# Mutations in a nanobody against an MSMEG_0570 family protein

An arginine near the end of a helix is the most distinctive residue of this site on the target, a bacterial MSMEG_0570 family protein. It offers a binder a positive charge, a long side chain to lie against and an accessible backbone. The binder here is a nanobody of 123 residues.

Target sequence: MPEMTFTVRWPDGRTQSCYSPSLVMHDHLVAGEDYTVAEFLTRTTTALTEASERVRAKFGMYCTSASEQMQELERAGRTLDPQSLVRVLEMNPASLPGES

Starting nanobody: EVQVVESGGGLVQPGGSLRLSCAASGFTSNYILDYIAWYRQAPGNQHERVAIINDDGKAIYPDSVKGRFTISRDNAKNTGYLQMNSLKSEDTAVYYCARYLINFSRPKLYYYWGQGTQVTVSS

Backbone model:
Amino acid sequence: MPEMTFTVRWPDGRTQSCYSPSLVMHDHLVAGEDYTVAEFLTRTTTALTEASERVRAKFGMYCTSASEQMQELERAGRTLDPQSLVRVLEMNPASLPGES
Amino acid sequence: EVQVVESGGGLVQPGGSLRLSCAASGFTSNYILDYIAWYRQAPGNQHERVAIINDDGKAIYPDSVKGRFTISRDNAKNTGYLQMNSLKSEDTAVYYCARYLINFSRPKLYYYWGQGTQVTVSS
């Protein structure tokens, strides 16, 4: 079950609960850290694309959840100042299996 | 590959107007994020962003120029514009257009700057 969620606060104060079909998001985001909107979109799109490729390679199926999450993040971020800050509030699980 | 070229700078009296243009070319793919921004820099100062506009036309301005400057874009021509009205001597600077792009197929933040166009506000 190598999926996860991550929760962010956008610069306008809105909180968003997000999904990743792979734990790879831990390679791209750190809980408690701030990222510019532009950097956040870059990192999350990279991570969700990688997660989607892992699902496709393993199951031979297109991952609509990763695609939907990417679209949702793009819509939320594109109306905001690309230099304003997004806070990663938490990630669940909080760390990769076998790490502390 | 992507090229950005500013034009429209010049010498103008206080209270006057100028319209800057920012032409871009070399686009080859769709983008997740596509912003046009204008910055200015006077000698000895850091760059100041004076306008930014997203691909839907939503614009943001700092208080120093709000109400006097208007950014716009024509997506069919890949061109952005900065209308500067009620110009003051403090607006004297080199004005740079920047294009902020996140590529859809290779998600990475790209930004492109032009070489700048001089705006001088002097009586």

Every structure and every effect of a mutation described here is computed, not measured. Numbering is sequential along each chain and follows no antibody scheme.

In the starting model, that arginine, target Arg78, forms salt bridges with binder Asp55 and Asp56. The target loop that follows, including Asp81, Pro82 and Gln83, meets CDR1, CDR2 and the framework. A helical surface carrying target Ala38, Leu41, Thr45 and Glu74 faces nonpolar side chains from CDR1 and CDR3. Each mutant is made from, and compared with, the template, meaning the best design so far.

Mutant 1. When introduced into CDR3, Y100I is predicted to improve binding to the target. Binder Tyr100 hydrogen bonds to target Gln83, whereas Ile100 makes no lasting contact, and binder Leu33 also leaves target Ala38. These losses do not explain the gain, although the hydrogen bond may be dispensable because binder Tyr39 and Arg49 also serve Gln83. Y100I is carried forward.

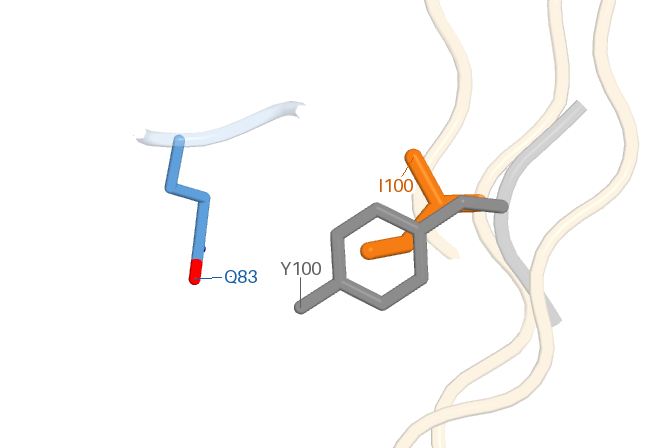
Y100I beside target Gln83, with the old side chain in gray, the new one in orange and the target in blue. Here and below, any dashes link polar atoms that lie close in one sampled model; only those that persist from model to model count as bonds in the text.

Mutant 2. The Y35L variant is expected to lose much of its affinity. In the template, Tyr35 of CDR1 rests against target Pro82 and hydrogen bonds to the backbone of target Arg78. With leucine, the nanobody cannot be placed reliably on the target. Aromatic rings stack well against proline, and a shorter, branched side chain probably cannot supply the same flat surface or reach. Tyr35 stays.

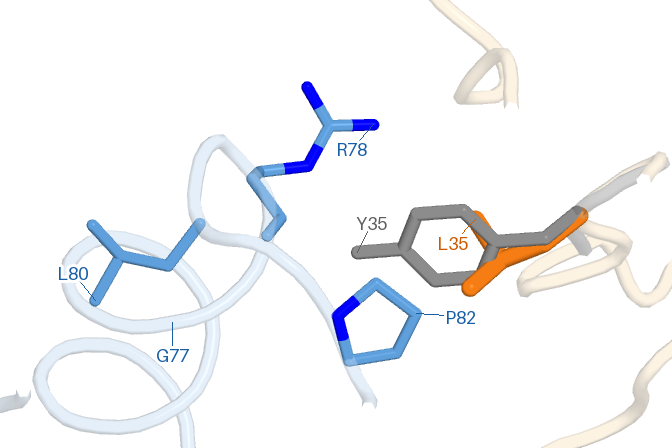
Y35L laid onto the template's pose, with target Gly77, Arg78, Leu80 and Pro82.

Mutant 3. Carrying I32N in CDR1, the modelled complex appears more stable than the template. Binder Ile32 lies against target Thr45 and Glu74, while Asn32 only brushes Glu74 and Arg78. Meanwhile, Phe104 of CDR3 settles onto target Leu41, Thr45 and Glu74. A plausible reading is that the small polar residue vacates a patch that the CDR3 side chain fills better. I32N joins the template.

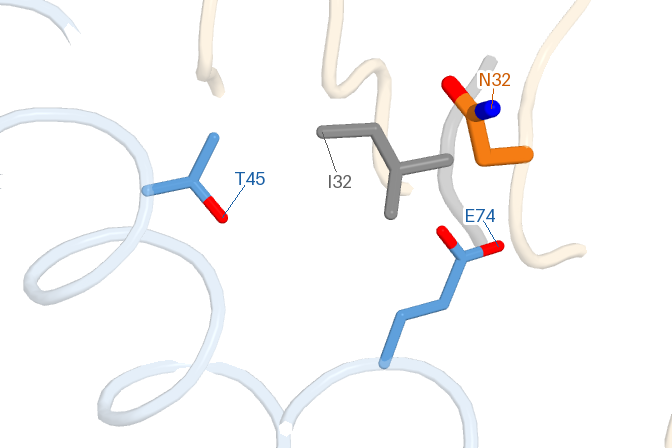
I32N with target Thr45 and Glu74.

Mutant 4. With L109R, predicted binding comes out far weaker than for the template. Leu109 of CDR3 covers target Ala38 and Thr42, and the arginine mutant yields no trustworthy arrangement of the complex. These small helical residues cannot neutralize a charge, so a long cationic side chain may be costly to fit against them. The mutation is dropped.

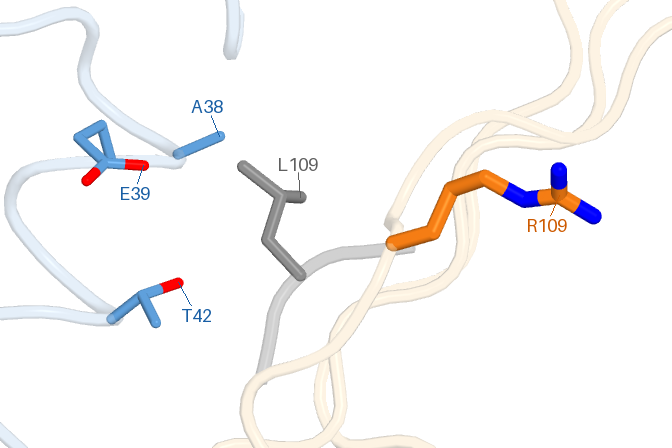
L109R superimposed on the template's pose, with target Ala38, Glu39 and Thr42.

Mutant 5. Carrying N32W, the nanobody is predicted to bind far worse than the template. Binder Trp32 both presses against target Glu74 and hydrogen bonds to it, where asparagine makes only glancing contact. The added interactions do not account for the result. Bulk at this position may carry a cost of its own, which would agree with asparagine outperforming isoleucine. Asn32 is retained.

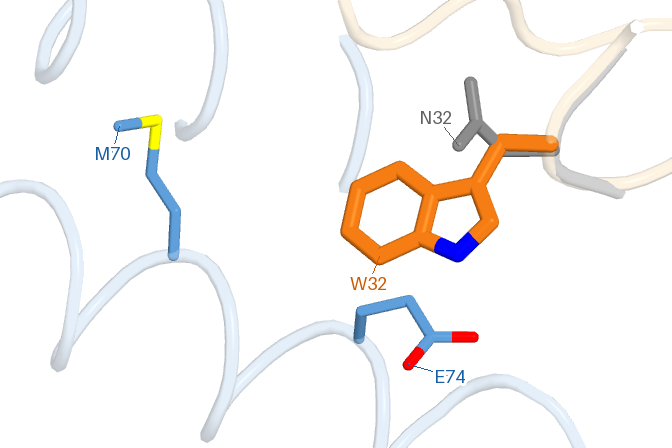
N32W with target Met70 and Glu74.

Mutant 6. Introducing F104Y strongly impairs computed binding. Binder Phe104 spans target Leu41, Thr45 and Glu74, while Tyr104 keeps Thr45 and Glu74 but loses Leu41. The only chemical difference is a hydroxyl at the tip of the ring. That group needs room and a hydrogen bond partner, and the nonpolar surface of Leu41 probably offers neither. The template is unchanged.

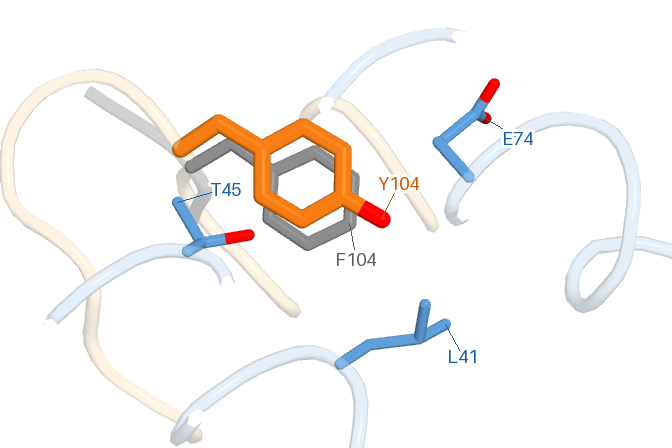
F104Y with target Leu41, Thr45 and Glu74.

Mutant 7. The P107G variant is expected to keep about the affinity of the template. Pro107 of CDR3 sits on target Thr45 and Thr46, whereas glycine only grazes Thr42 and Thr46. Binder Phe104 also slips off target Leu41. The thinner interface brings no clear penalty, which suggests that the proline ring is not essential and that losing Leu41 is not always decisive. With nothing gained, Pro107 stays.

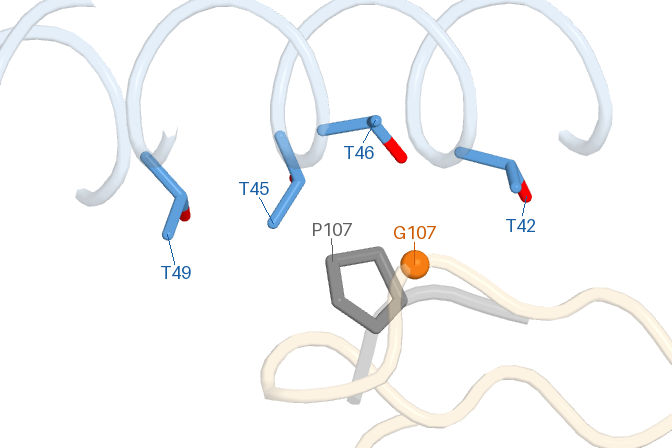
P107G with target Thr42, Thr45, Thr46 and Thr49.

Mutant 8. Carrying K58Y and F104I together, the complex appears less stable than the template in the prediction. In CDR2, Lys58 hydrogen bonds to the backbone of target Thr79, and Tyr58 replaces that bond with packing against the same residue. In CDR3, Ile104 reaches target Thr45 and Glu74 but not Leu41, and binder Leu109 loses target Thr42. This mutant alone cannot assign the cost to either mutation, and neither is kept.

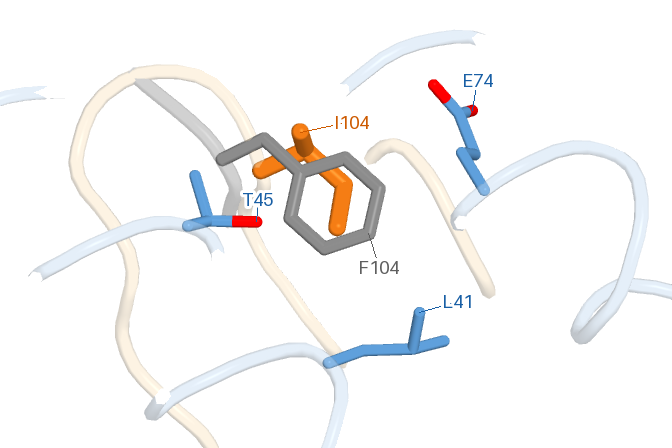
F104I, one mutation of the pair, with target Leu41, Thr45 and Glu74.

Mutant 9. With Y35Q, modelled binding comes out much weaker than for the template. In this template, binder Tyr35 is seen simply lying against target Pro82, and with glutamine no dependable binding geometry emerges. Glutamine can form hydrogen bonds and leucine is hydrophobic, yet neither substitutes for tyrosine. The aromatic ring is therefore the likely requirement, and Tyr35 remains.

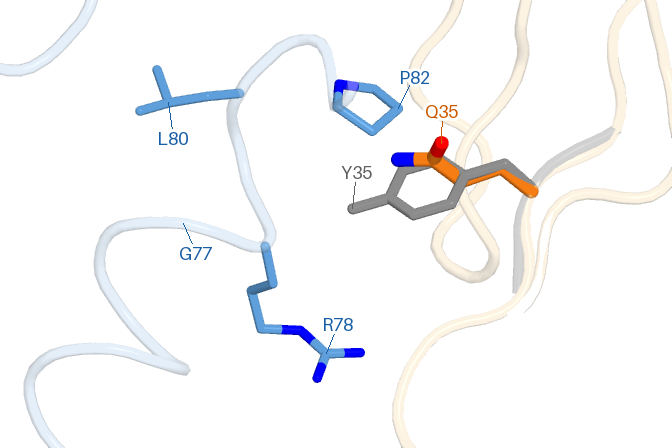
Y35Q laid onto the template's pose, with target Gly77, Arg78, Leu80 and Pro82.

Mutant 10. Carrying F104I alone, the nanobody is predicted to bind worse than the template. Binder Ile104 holds target Thr45 but gives up Leu41 and Glu74, and binder Asn54 loses its hydrogen bond to the backbone of target Arg78. Isoleucine branches close to the main chain and may be the wrong shape to span this patch. F104I could thus be enough to explain mutant 8, though the effect of K58Y alone is unknown. The mutation is set aside.

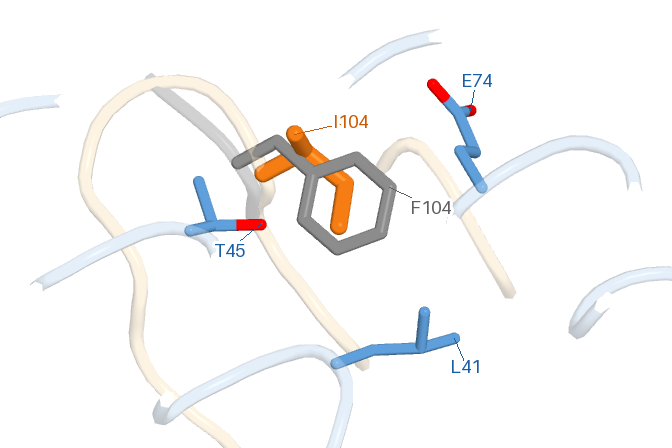
F104I as a single mutation, with target Leu41, Thr45 and Glu74.

Mutant 11. When introduced together, F104L and L109T improve predicted binding. Binder Leu104 covers target Leu41, Thr45 and Glu74, just as phenylalanine does. Binder Thr109 only skims target Ala38 and Thr42, where leucine packs closely, and binder Pro107 gains contact with Thr42. Leucine at 104 branches farther out than isoleucine, which may preserve its reach, while a smaller residue at 109 may let CDR3 settle differently. Neither mutation is tested alone, so the credit belongs to the pair, and both enter the template.

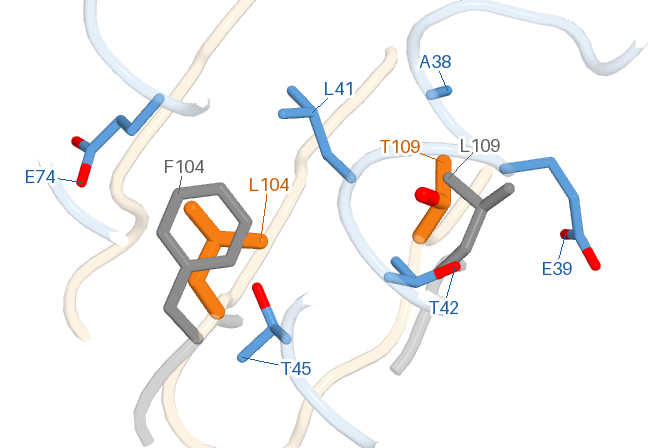
F104L and L109T with target Ala38, Glu39, Leu41, Thr42, Thr45 and Glu74.

Mutant 12. The variant with I102L and L104Y is expected to lose a great deal of affinity. In the template, Ile102 of CDR3 lies on target Ala38, and binder Leu104 fills the patch around target Leu41. The mutant has no convincing docked position, so its contacts cannot be read. Tyrosine at 104 is a reasonable suspect after mutant 6, but I102L may contribute. Both are discarded.

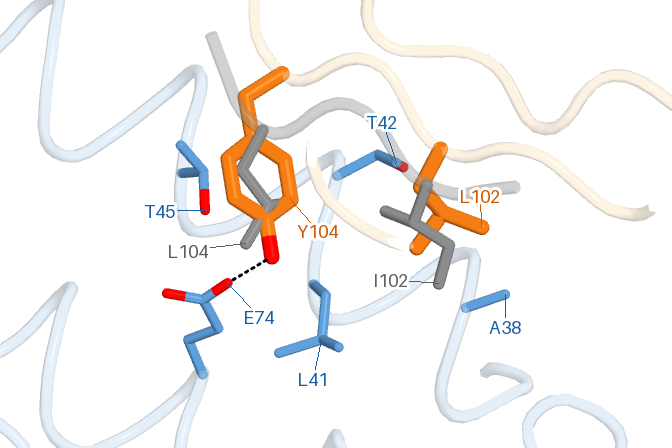
I102L and L104Y with target Ala38, Leu41, Thr42, Thr45 and Glu74.

Mutant 13. Carrying T109A, the computed complex appears less stable than the template. Threonine and alanine both make only faint contact with target Ala38 and Thr42, so the contacts leave the difference unexplained. Threonine's branched side chain may help to hold the shape of CDR3. Binder Thr109 is kept.

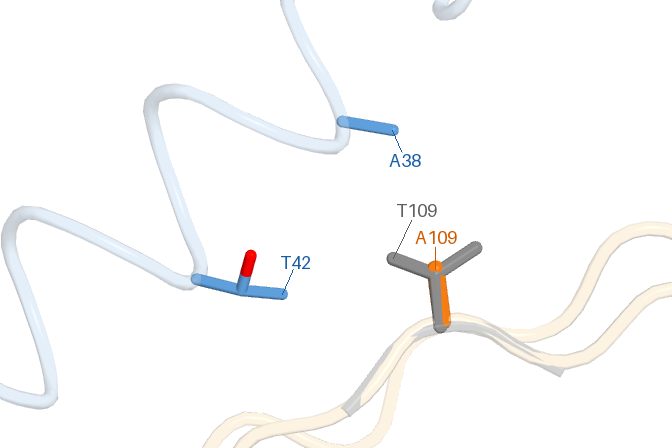
T109A with target Ala38 and Thr42.

Mutant 14. With N32D and L33Y, predicted binding comes out far weaker than for the template. Binder Asn32 now makes a backbone hydrogen bond to target Arg78, but Asp32 has no persistent contact. Binder Leu33 touches only Arg78, while Tyr33 extends to target Leu41, Glu74 and Gly77 and bonds to the Glu74 backbone. Binder Thr109 also gains target Ala38. Against these gains, Arg78 loses its hydrogen bond with binder Asn54 and its salt bridge with binder Asp55. That disruption, or a new negative charge near Glu74, may outweigh the extra packing. The two mutations are not separated here, and neither is adopted.

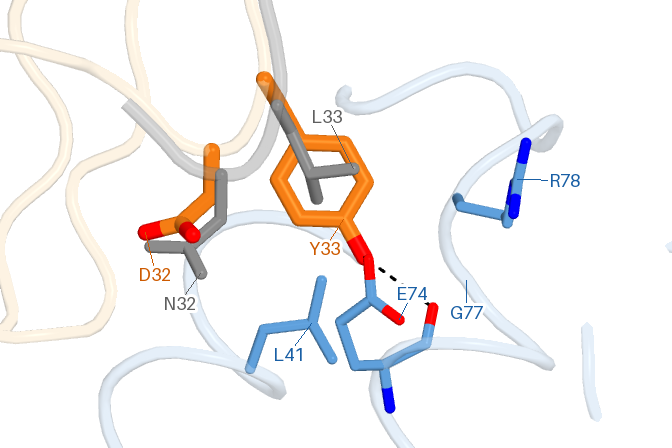
N32D and L33Y with target Leu41, Glu74, Gly77 and Arg78.

Mutant 15. Carrying I52P and D56E in CDR2, the nanobody is expected to bind worse than the template. Binder Ile52 rests on target Pro82, whereas Pro52 shifts to Asp81. Either acid at binder position 56 is only marginally in touch with target Arg78. Binder Tyr35 gains packing on Arg78 and a bond to the target Gly77 backbone, and binder Tyr39 packs against target Gln83. However, the hydrogen bonds from binder Arg49 to Gln83 and binder Lys58 to target Thr79 disappear, as does the contact of binder Ile60 with Asp81. Proline's constrained backbone plausibly upsets the fit to the target loop, although a role for D56E cannot be excluded. The template stands.

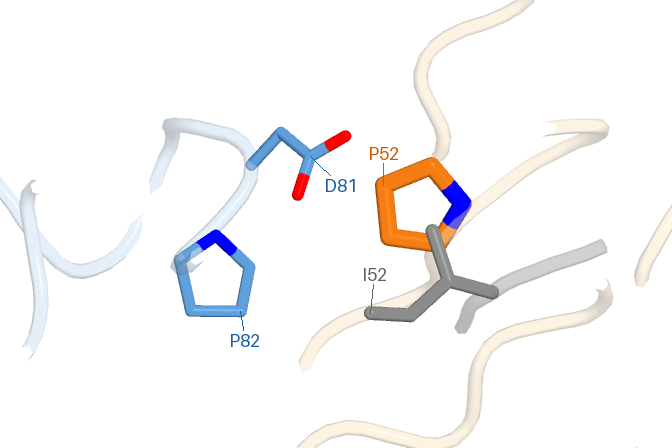
I52P with target Asp81 and Pro82.

Mutant 16. When introduced into CDR1, L33F has essentially no effect on predicted binding. Binder Phe33 keeps leucine's contact with target Arg78 and adds Leu41, Glu74 and Gly77, while binder Asn32 gains a hydrogen bond to Glu74. A ring seems to fit here, but the broader contact earns nothing. This hints that the loss in mutant 14 comes from the aspartate or the tyrosine hydroxyl, and not from ring size. Leu33 stays.

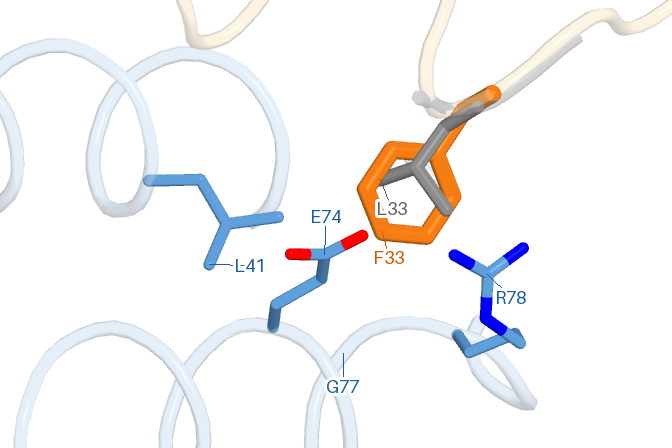
L33F with target Leu41, Glu74, Gly77 and Arg78.

Mutant 17. The I60L variant is predicted to roughly match the template in affinity. Both isomers at this CDR2 position lean against target Asp81, suggesting that the contact is insensitive to where the side chain branches. Ile60 is retained.

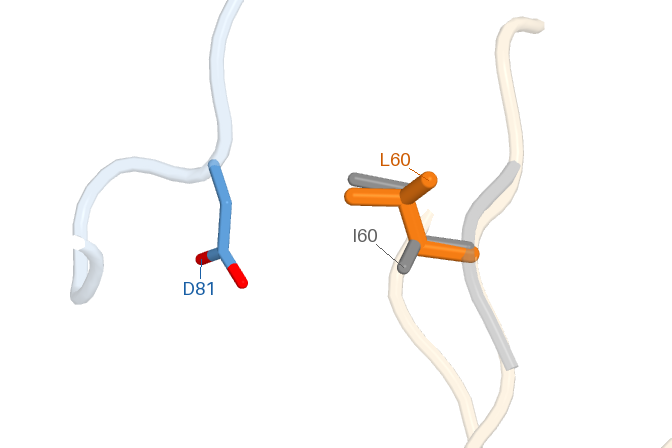
I60L with target Asp81.

The best design overall is mutant 11, which differs from the start by I32N, Y100I, F104L and L109T. It is predicted to bind far better than the starting nanobody, and its interface is modelled with confidence.

Final nanobody: EVQVVESGGGLVQPGGSLRLSCAASGFTSNYNLDYIAWYRQAPGNQHERVAIINDDGKAIYPDSVKGRFTISRDNAKNTGYLQMNSLKSEDTAVYYCARILINLSRPKTYYYWGQGTQVTVSS

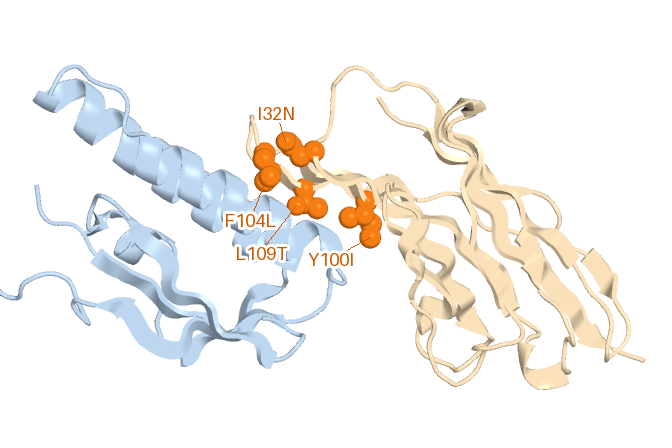
The whole final complex, with the target in pale blue, the binder in pale orange and the side chains that differ from the start as orange spheres.

Around target Arg78 and the loop beyond it, the predictions favor an intact polar network. Binder Asp55 pairs with the arginine's charge, Asn32 and Asn54 add hydrogen bonds, and leucine or phenylalanine at 33 lies alongside. Binder Lys58 holds the backbone of target Thr79, binder Arg49 pairs with target Asp81, and Arg49 and Tyr39 bond to target Gln83. Target Pro82 is best met by the ring of binder Tyr35 together with Ile52, while either isoleucine or leucine serves at 60.

On the helical surface, the predictions favor a nonpolar side chain at binder position 104 that spans target Leu41, Thr45 and Glu74. Leucine does best, in combination with threonine at 109 and a small, neutral asparagine at 32. Binder Ile102 and Pro107 complete this face, though glycine is tolerated at 107, and isoleucine is preferred to tyrosine at 100. The changes to avoid are leucine or glutamine at 35, tryptophan at 32, tyrosine or isoleucine at 104, arginine or alanine at 109, and combinations that add packing at the expense of the polar bonds to target Arg78 and its neighboring loop.